Side-chain swaps in a minibinder against a Planctomycetota FHA domain-containing protein

The surface that the binder covers is a patch of loops on an FHA domain-containing protein from Planctomycetota, rich in basic side chains interspersed with prolines, aspartates and an isoleucine. None of the binders has been made or assayed; all structures and binding effects are computed.

Target sequence: MPSLTIITGSQAGTTFELASRTLSVGRDPARDMQIIDPRVSRKHAVVRLVDNRHAITPTKAKNGVLVNGREIEGEVVLSDGDEITLGQTVLRFRLETDGDATNAVHHRKVADTRARDANTLR

Starting binder, 93 residues: MEENISDEEIEKILEEFLDEEDRIFEPIVDVLYKILNPEQKKEFQAFFVGYQYDLGDFLKRARENRKGVREKWEEFLKKKLKELKEFLKKLLQ

Structure prediction before any mutation:
């Protein structure tokens, strides 16, 4: 599941899983993705699925939306590892959310211990 | 005068409050981010987090108890502006 994770400030670590429906981004508590930042507009941007890829579009972003340090004006399709800056807040886009894979890696390591231990310990 | 405010009407009123809040605070934040150094911006960010929580709490309580919501908003806003002025006075000394 694609995701955006806040990587700066007091909200760092907050992860938003991206859906096929349009998600609202902004400072307002009613946004799907609330960014608590004085330079973020209440209704700042939207993220939507375009041709099986997620894209971000500014709406009322007074202080802009940056993708990899470049301010965007229209809709921009996100690539894995892209950094999005809203005000002073930076988010990281990932095509795969490894939350389940983190548990699966733990679970898979337990389940695969026999095969991996044979390769490593031998 | 007490009024029974519908779900639809309370949301309209709260949006009006948030629009007023934007008109007042947005220019202030713009000026602050031009004049504050990085350390002062961090202090303002911490203040802003507390303010956002108080605003969220106000909105929640306003939905739950709608009597006199405009007067409650005016009182809330005056209190927060006073807190901001006092905070900025200390920050910029």
């Amino acid at each position: 599941m694609p995701s955006l994770t806040i990587i700066t400030g007091s909200q760092a670590g907050t992860t938003f899983e991206l859906a096929s429906r349009t998600l609202s981004v902004g400072r307002d508590p009613a946004r799907d993705m609330q960014i608590i930042d004085p330079r973020v507009s209440r209704k700042h941007a939207v993220v939507r699925l375009v041709d099986n890829r997620h894209a971000i579009t500014p709406t009322k972003a007074k202080n802009g939306v940056l993708v990899n340090g470049r301010e965007i004006e229209g809709e921009v399709v996100l690539s894995d590892g892209d950094e999005i800056t809203l005000g002073q807040t930076v988010l990281r886009f990932r095509l795969e959310t490894d939350g389940d894979a983190t548990n699966a890696v733990h679970h898979r390591k337990v389940a695969d211990t026999r095969a991996r231990d044979a390769n490593t310990l031998r | 005068m007490e009024e029974n405010i519908s779900d639809e009407e309370i949301e309209k009123i709260l949006e009006e409050f948030l629009d007023e809040e934007d008109r007042i605070f947005e220019p202030i934040v713009d000026v602050l981010y031009k004049i504050l150094n990085p350390e002062q911006k961090k202090e303002f960010q911490a203040f802003f987090v507390g303010y956002q929580y108080d605003l969220g709490d106000f909105l929640k309580r306003a939905r739950e108890n709608r009597k006199g919501v405009r007067e409650k908003w005016e009182e809330f806003l005056k209190k927060k502006l006073k807190e901001l002025k006092e905070f900025l006075k200390k920050l910029l000394q």

Each step alters the parent, meaning the best design so far, and is compared with it.

Step 1. The predicted effect of Glu15Trp on target engagement is a large reduction. In the parent, Glu15 of binder helix 1 forms salt bridges with target Arg42 and Lys43, despite lying near the like-charged Asp28. The variant has no reliable pose, plausibly because a bulky, neutral indole cannot replace that charge pairing.

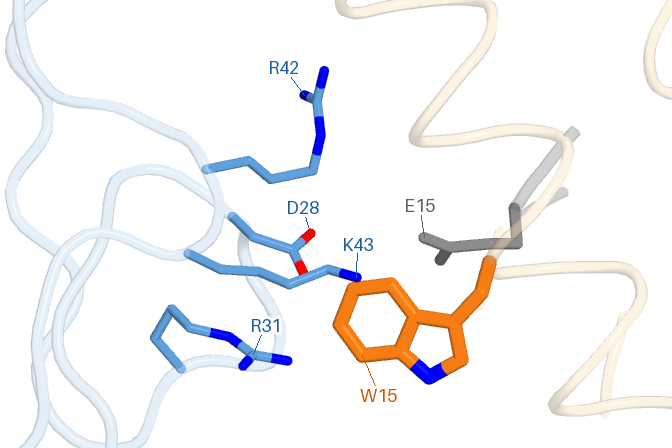
Glu15Trp near target Asp28, Arg31, Arg42 and Lys43, with the old side chain gray, the new one orange and target residues blue. Dashes in these pictures mark polar contacts in a single prediction; the text goes by what most predictions agree on, which may be fewer bonds.

Step 2. For the Asp19Asn+Phe44Arg variant, predicted affinity declines steeply. Binder Asp19 normally pairs with target Arg42, while Phe44 in helix 2 rests on target Pro38. Removing an acid and adding a base may both disfavor this basic surface, but the complex cannot be modelled with confidence and neither swap is isolated.

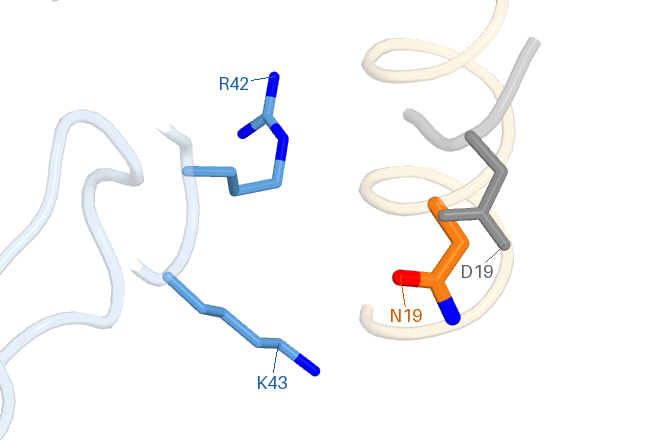
Asp19Asn beside target Arg42 and Lys43.

Step 3. Leu18Tyr underperforms the parent in predicted binding. Leu18, in helix 1, lies against target Arg42; tyrosine keeps that contact and also reaches Asp28. However, binder Gln45 loses its hydrogen bond to the target's Ile36 backbone, suggesting that the larger ring disturbs how the binder sits.

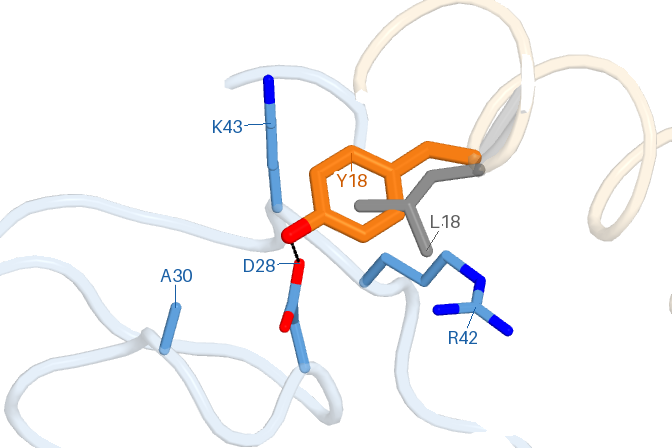
Leu18Tyr with target Asp28, Ala30, Arg42 and Lys43, the old binder superposed on the new pose.

Step 4. With Leu18Asp, computed binding is much worse. Nonpolar contact with target Arg42 gives way to a backbone hydrogen bond, and the new carboxylate sits near target Asp28, where repulsion is likely. Binder Glu15 also loses its bridge to Arg42, although Gln52 gains a hydrogen bond to the target's Arg27 backbone.

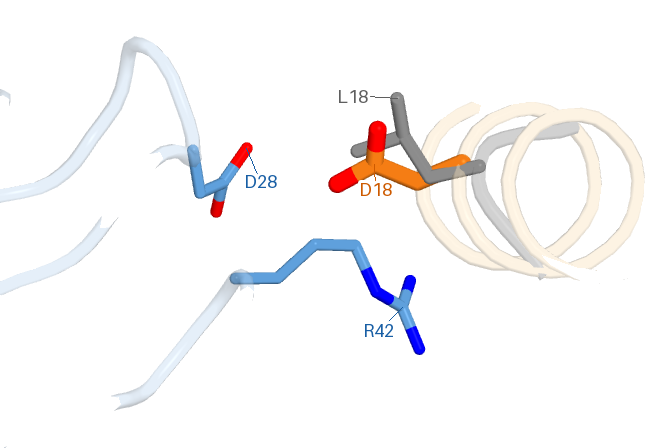
Leu18Asp with target Asp28 and Arg42, the old binder superposed on the new pose.

Step 5. After Tyr53Trp, modelled binding moves neither up nor down appreciably. Tyr53 in helix 2 only grazes target Ile36, and tryptophan makes no lasting contact, so little seems to be at stake. The parent is retained.

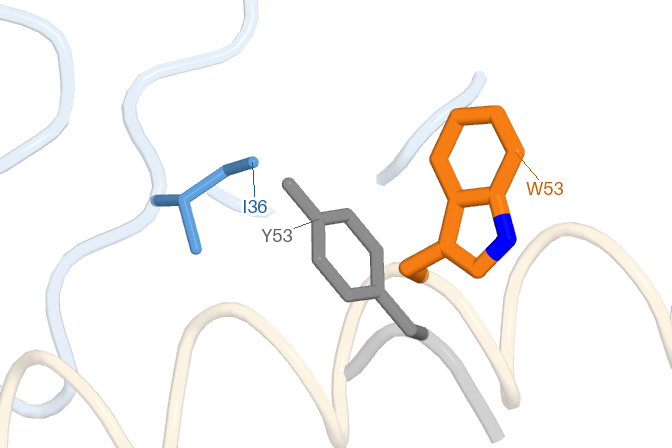
Tyr53Trp near target Ile36.

Step 6. A binder carrying Phe48Ser is expected to bind less well than the parent. The Phe48 ring in helix 2 spans target Arg27, Ile36, Asp37 and Pro38. Small, polar serine reaches only Pro38, probably leaving the rest of this patch poorly covered.

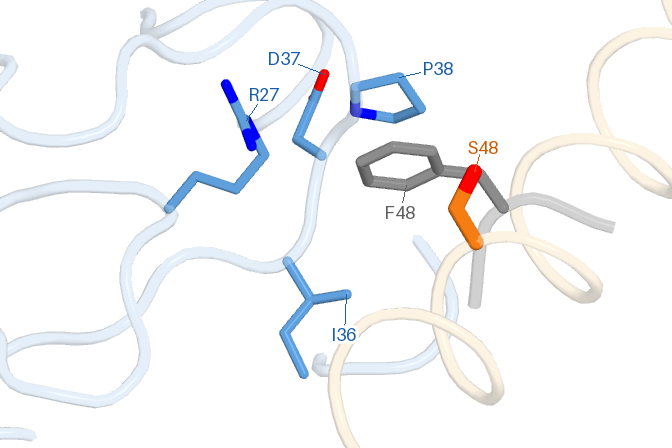
Phe48Ser facing target Arg27, Ile36, Asp37 and Pro38.

Step 7. Glu15Gln reduces predicted engagement. Glutamine has nearly the shape of glutamate but no charge, and the salt bridges to target Arg42 and Lys43 fade to marginal contact. Binder Glu26 also loses its bridge to target Lys62. The charge at position 15 therefore appears to matter.

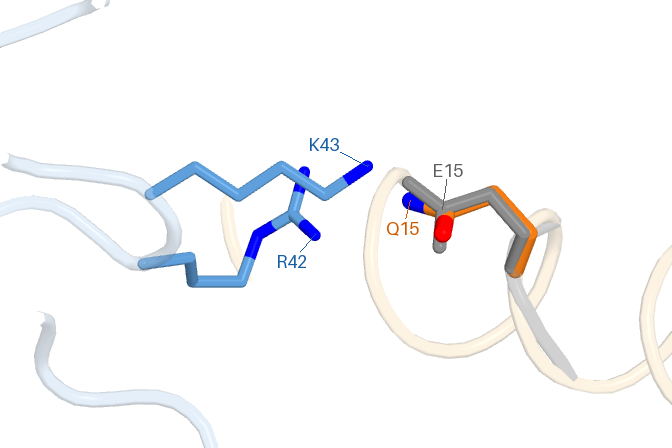
Glu15Gln with target Arg42 and Lys43, the old binder superposed on the new pose.

Step 8. For Phe48Leu, computed affinity falls sharply. Like serine, leucine retains only target Pro38, and new contacts of binder Leu18 with target Asp28 and binder Leu55 with target Pro29 do not compensate. A broad aromatic face seems more useful than hydrophobicity alone, though the contacts do not explain why leucine fares worse than serine.

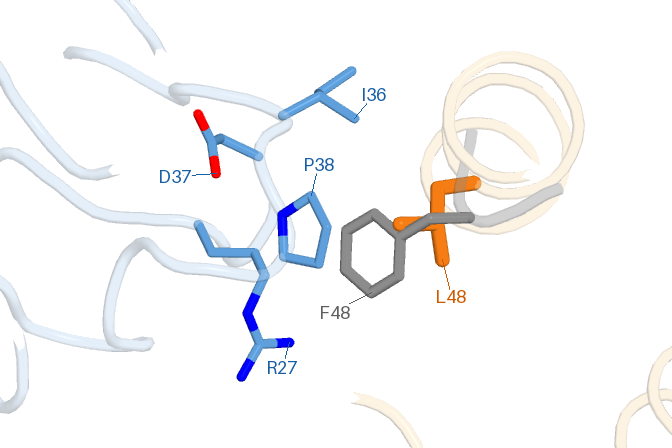
Phe48Leu facing target Arg27, Ile36, Asp37 and Pro38.

Step 9. Leu59Val outperforms the parent in the prediction and is carried forward. Leu59 in helix 2 has no persistent target contact, and valine just brushes Pro29. Elsewhere, binder Glu15 gains a bridge to target Arg31, and Leu18 settles against target Asp28 and Pro29. The binder-to-target contacts Asp22–Arg42, Tyr33–Gln88 and Gln45–Ile36 are lost. The benefit may come from a slight reseating allowed by the shorter side chain.

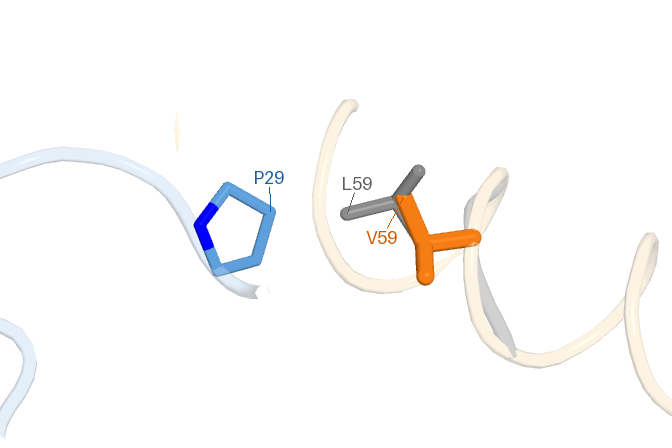
Leu59Val near target Pro29, the old binder superposed on the new pose.

Step 10. With Val29Ala, predicted binding worsens. Val29 in helix 1 sits against target Pro38, whereas alanine scarcely reaches Pro38 or Arg39. A hydrogen bond from binder Gln45 to target Gln88 also disappears. A lone methyl group is probably too small to cover the proline ring.

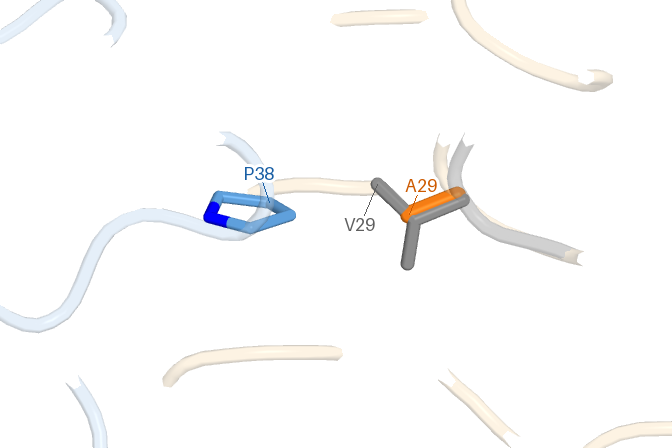
Val29Ala beside target Pro38.

Step 11. After Glu26Gln+Phe44Tyr, modelled binding moves upward, and both swaps enter the parent. In helix 1, residue 26 trades a salt bridge with target Lys62 for contact with Arg27 and a hydrogen bond to the Pro38 backbone, which an amide can donate and a carboxylate cannot. Tyr44 rests on Pro38 as phenylalanine did. The binder-to-target contacts Glu15–Arg31 and Leu18–Arg42 lapse. Neither swap can be credited separately.

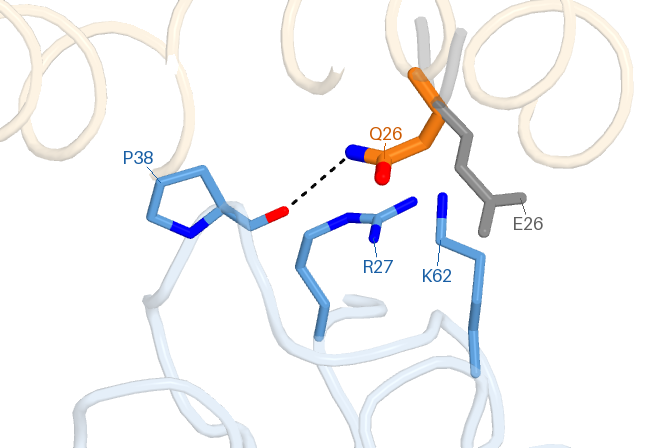
Glu26Gln with target Arg27, Pro38 and Lys62.

Step 12. With Gln52Met, the binder is expected to track the parent closely, and the swap is not kept. Gln52 in helix 2 hydrogen-bonds to the target's Arg27 backbone and lies against Ile36. Methionine presses on both residues, so nonpolar contact may offset the lost bond.

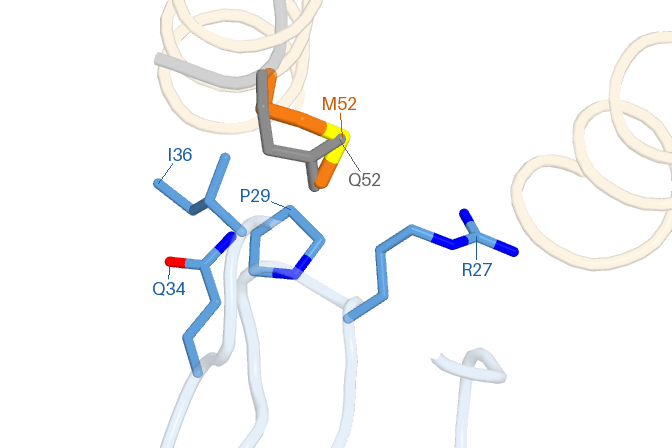
Gln52Met among target Arg27, Pro29, Gln34 and Ile36.

Step 13. Phe48Arg+Tyr53Met greatly reduces predicted engagement. The swaps remove the ring spanning target Arg27, Ile36, Asp37 and Pro38, and another that now leans on Ile36. No dependable pose emerges. Placing arginine near target Arg27 is a plausible cause, consistent with the other losses at position 48, but Tyr53Met may contribute.

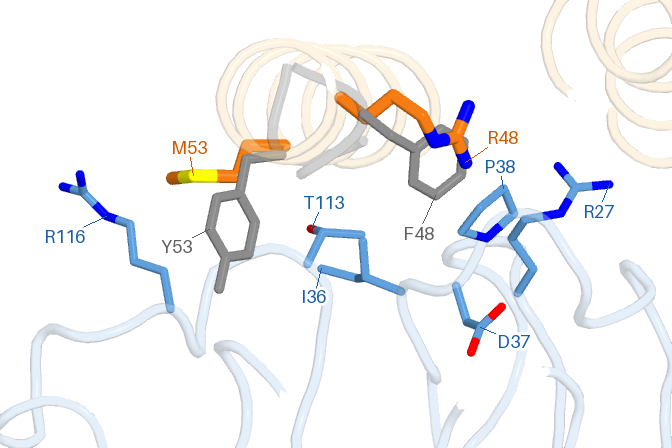
Phe48Arg+Tyr53Met with target Arg27, Ile36, Asp37 and Pro38.

Step 14. For Val29Ile, computed affinity holds steady and the parent stands. Both branched side chains cover target Pro38. Binder Glu15 regains target Arg31, and Glu15 and Leu18 form backbone hydrogen bonds to target Arg42, but Gln26 loses its contacts with target Arg27 and Pro38. These changes may roughly cancel.

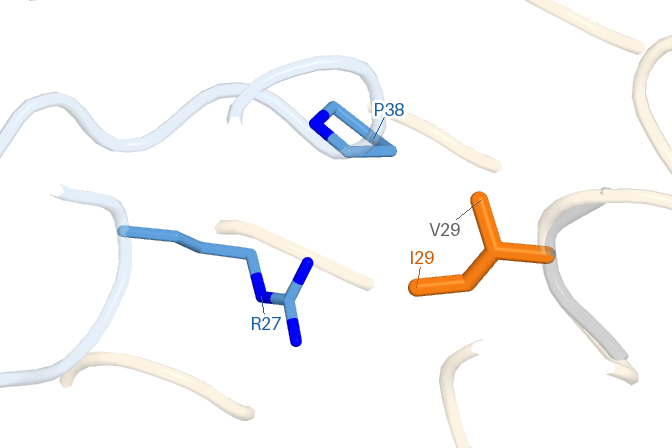
Val29Ile with target Arg27 and Pro38, the old binder superposed on the new pose.

Step 15. Glu15Ala falls short of the parent in predicted binding. Alanine gives up the bridges to target Arg42 and Lys43 and hardly reaches Arg42, while binder Gln26 slips off target Arg27. As with glutamine, relief from the nearby target Asp28 apparently does not repay the lost charge pairing.

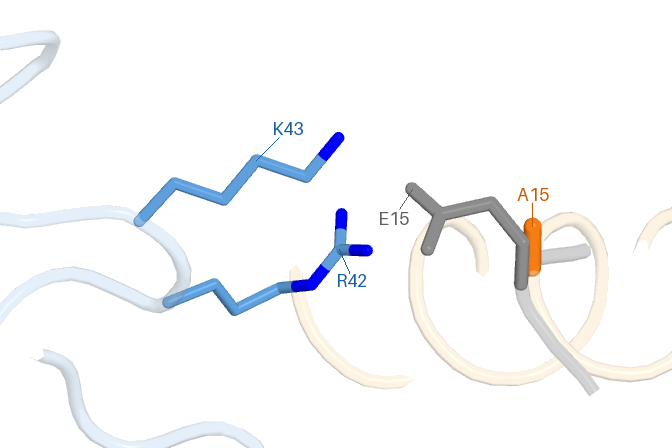
Glu15Ala beside target Arg42 and Lys43.

Step 16. With Gly56Asn, computed binding improves, and the variant becomes the parent. Gly56 in helix 2 is only marginally in contact with target Pro29. Asparagine lies against that ring and hydrogen-bonds to target Gln34. Filling this space with a small amide seems to outweigh the loss of the binder-to-target contacts Gln26–Arg27 and Leu55–Pro29.

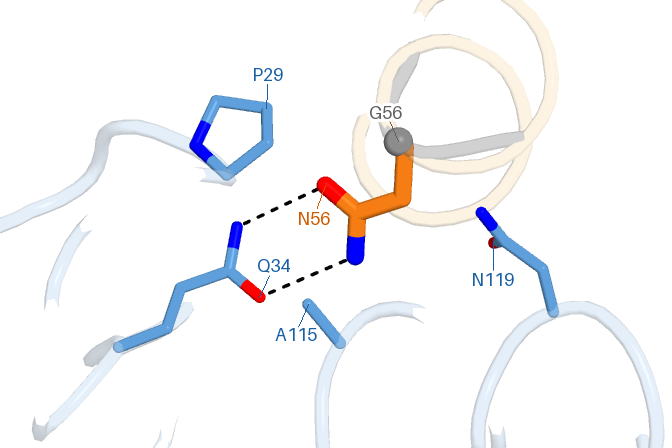
Gly56Asn with target Pro29 and Gln34, the old binder superposed on the new pose.

Step 17. After Glu15Ala+Val49Glu, modelled binding moves downward. In helix 2, Glu49 keeps valine's contact with target Ile36 and adds a hydrogen bond to Ser10, but Ala15 again forfeits the bridges to target Arg42 and Lys43. Glu15Ala alone was unfavorable in the previous parent and may account for the decline; the separate effect of Val49Glu is unknown.

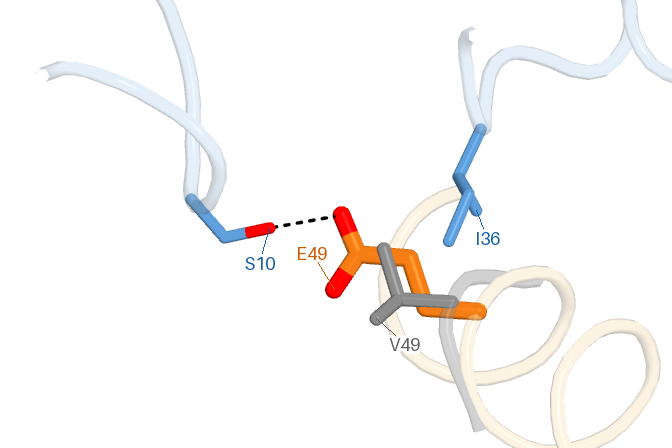
Val49Glu with target Ser10 and Ile36.

The best design is that of step 16, carrying Glu26Gln+Phe44Tyr+Gly56Asn+Leu59Val. Its interface is modelled with confidence, and it is predicted to bind far better than the starting binder.

Final binder: MEENISDEEIEKILEEFLDEEDRIFQPIVDVLYKILNPEQKKEYQAFFVGYQYDLNDFVKRARENRKGVREKWEEFLKKKLKELKEFLKKLLQ

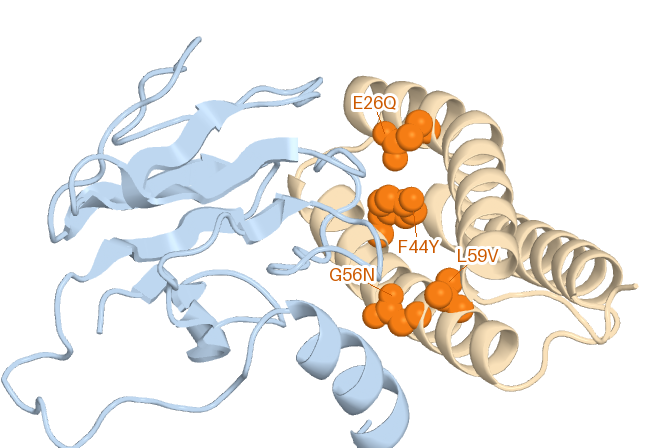
The final complex, with the target pale blue, the binder pale orange and side chains that differ from the start as orange spheres.

Against this target, the predictions favor an acidic helix 1 beside a largely nonpolar patch centered on binder Phe48. Glu15 pairs with target Arg42 and Lys43, and every replacement tried is unfavorable. Binder Asp19 adds a bridge to target Arg42, Glu21 and Asp22 to Arg27, and Asp30 to Arg39 and Lys62, though these acids are not varied individually. Acid is not favored everywhere: position 18, near target Asp28 and Pro29, prefers leucine to aspartate or tyrosine, and position 26 accommodates an amide directed at the Pro38 backbone.

Position 48 is best served by phenylalanine, with valine or isoleucine at 29 and the rings of Tyr33 and Tyr44 also gathered around target Pro38. Near target Pro29, the models favor valine at binder position 59 and asparagine at 56, the latter reaching target Gln34. Positions 52 and 53 tolerate methionine and tryptophan, respectively. The predictions argue against neutralizing Glu15, shrinking Val29, removing the Phe48 ring and, less certainly, introducing arginine opposite these basic loops.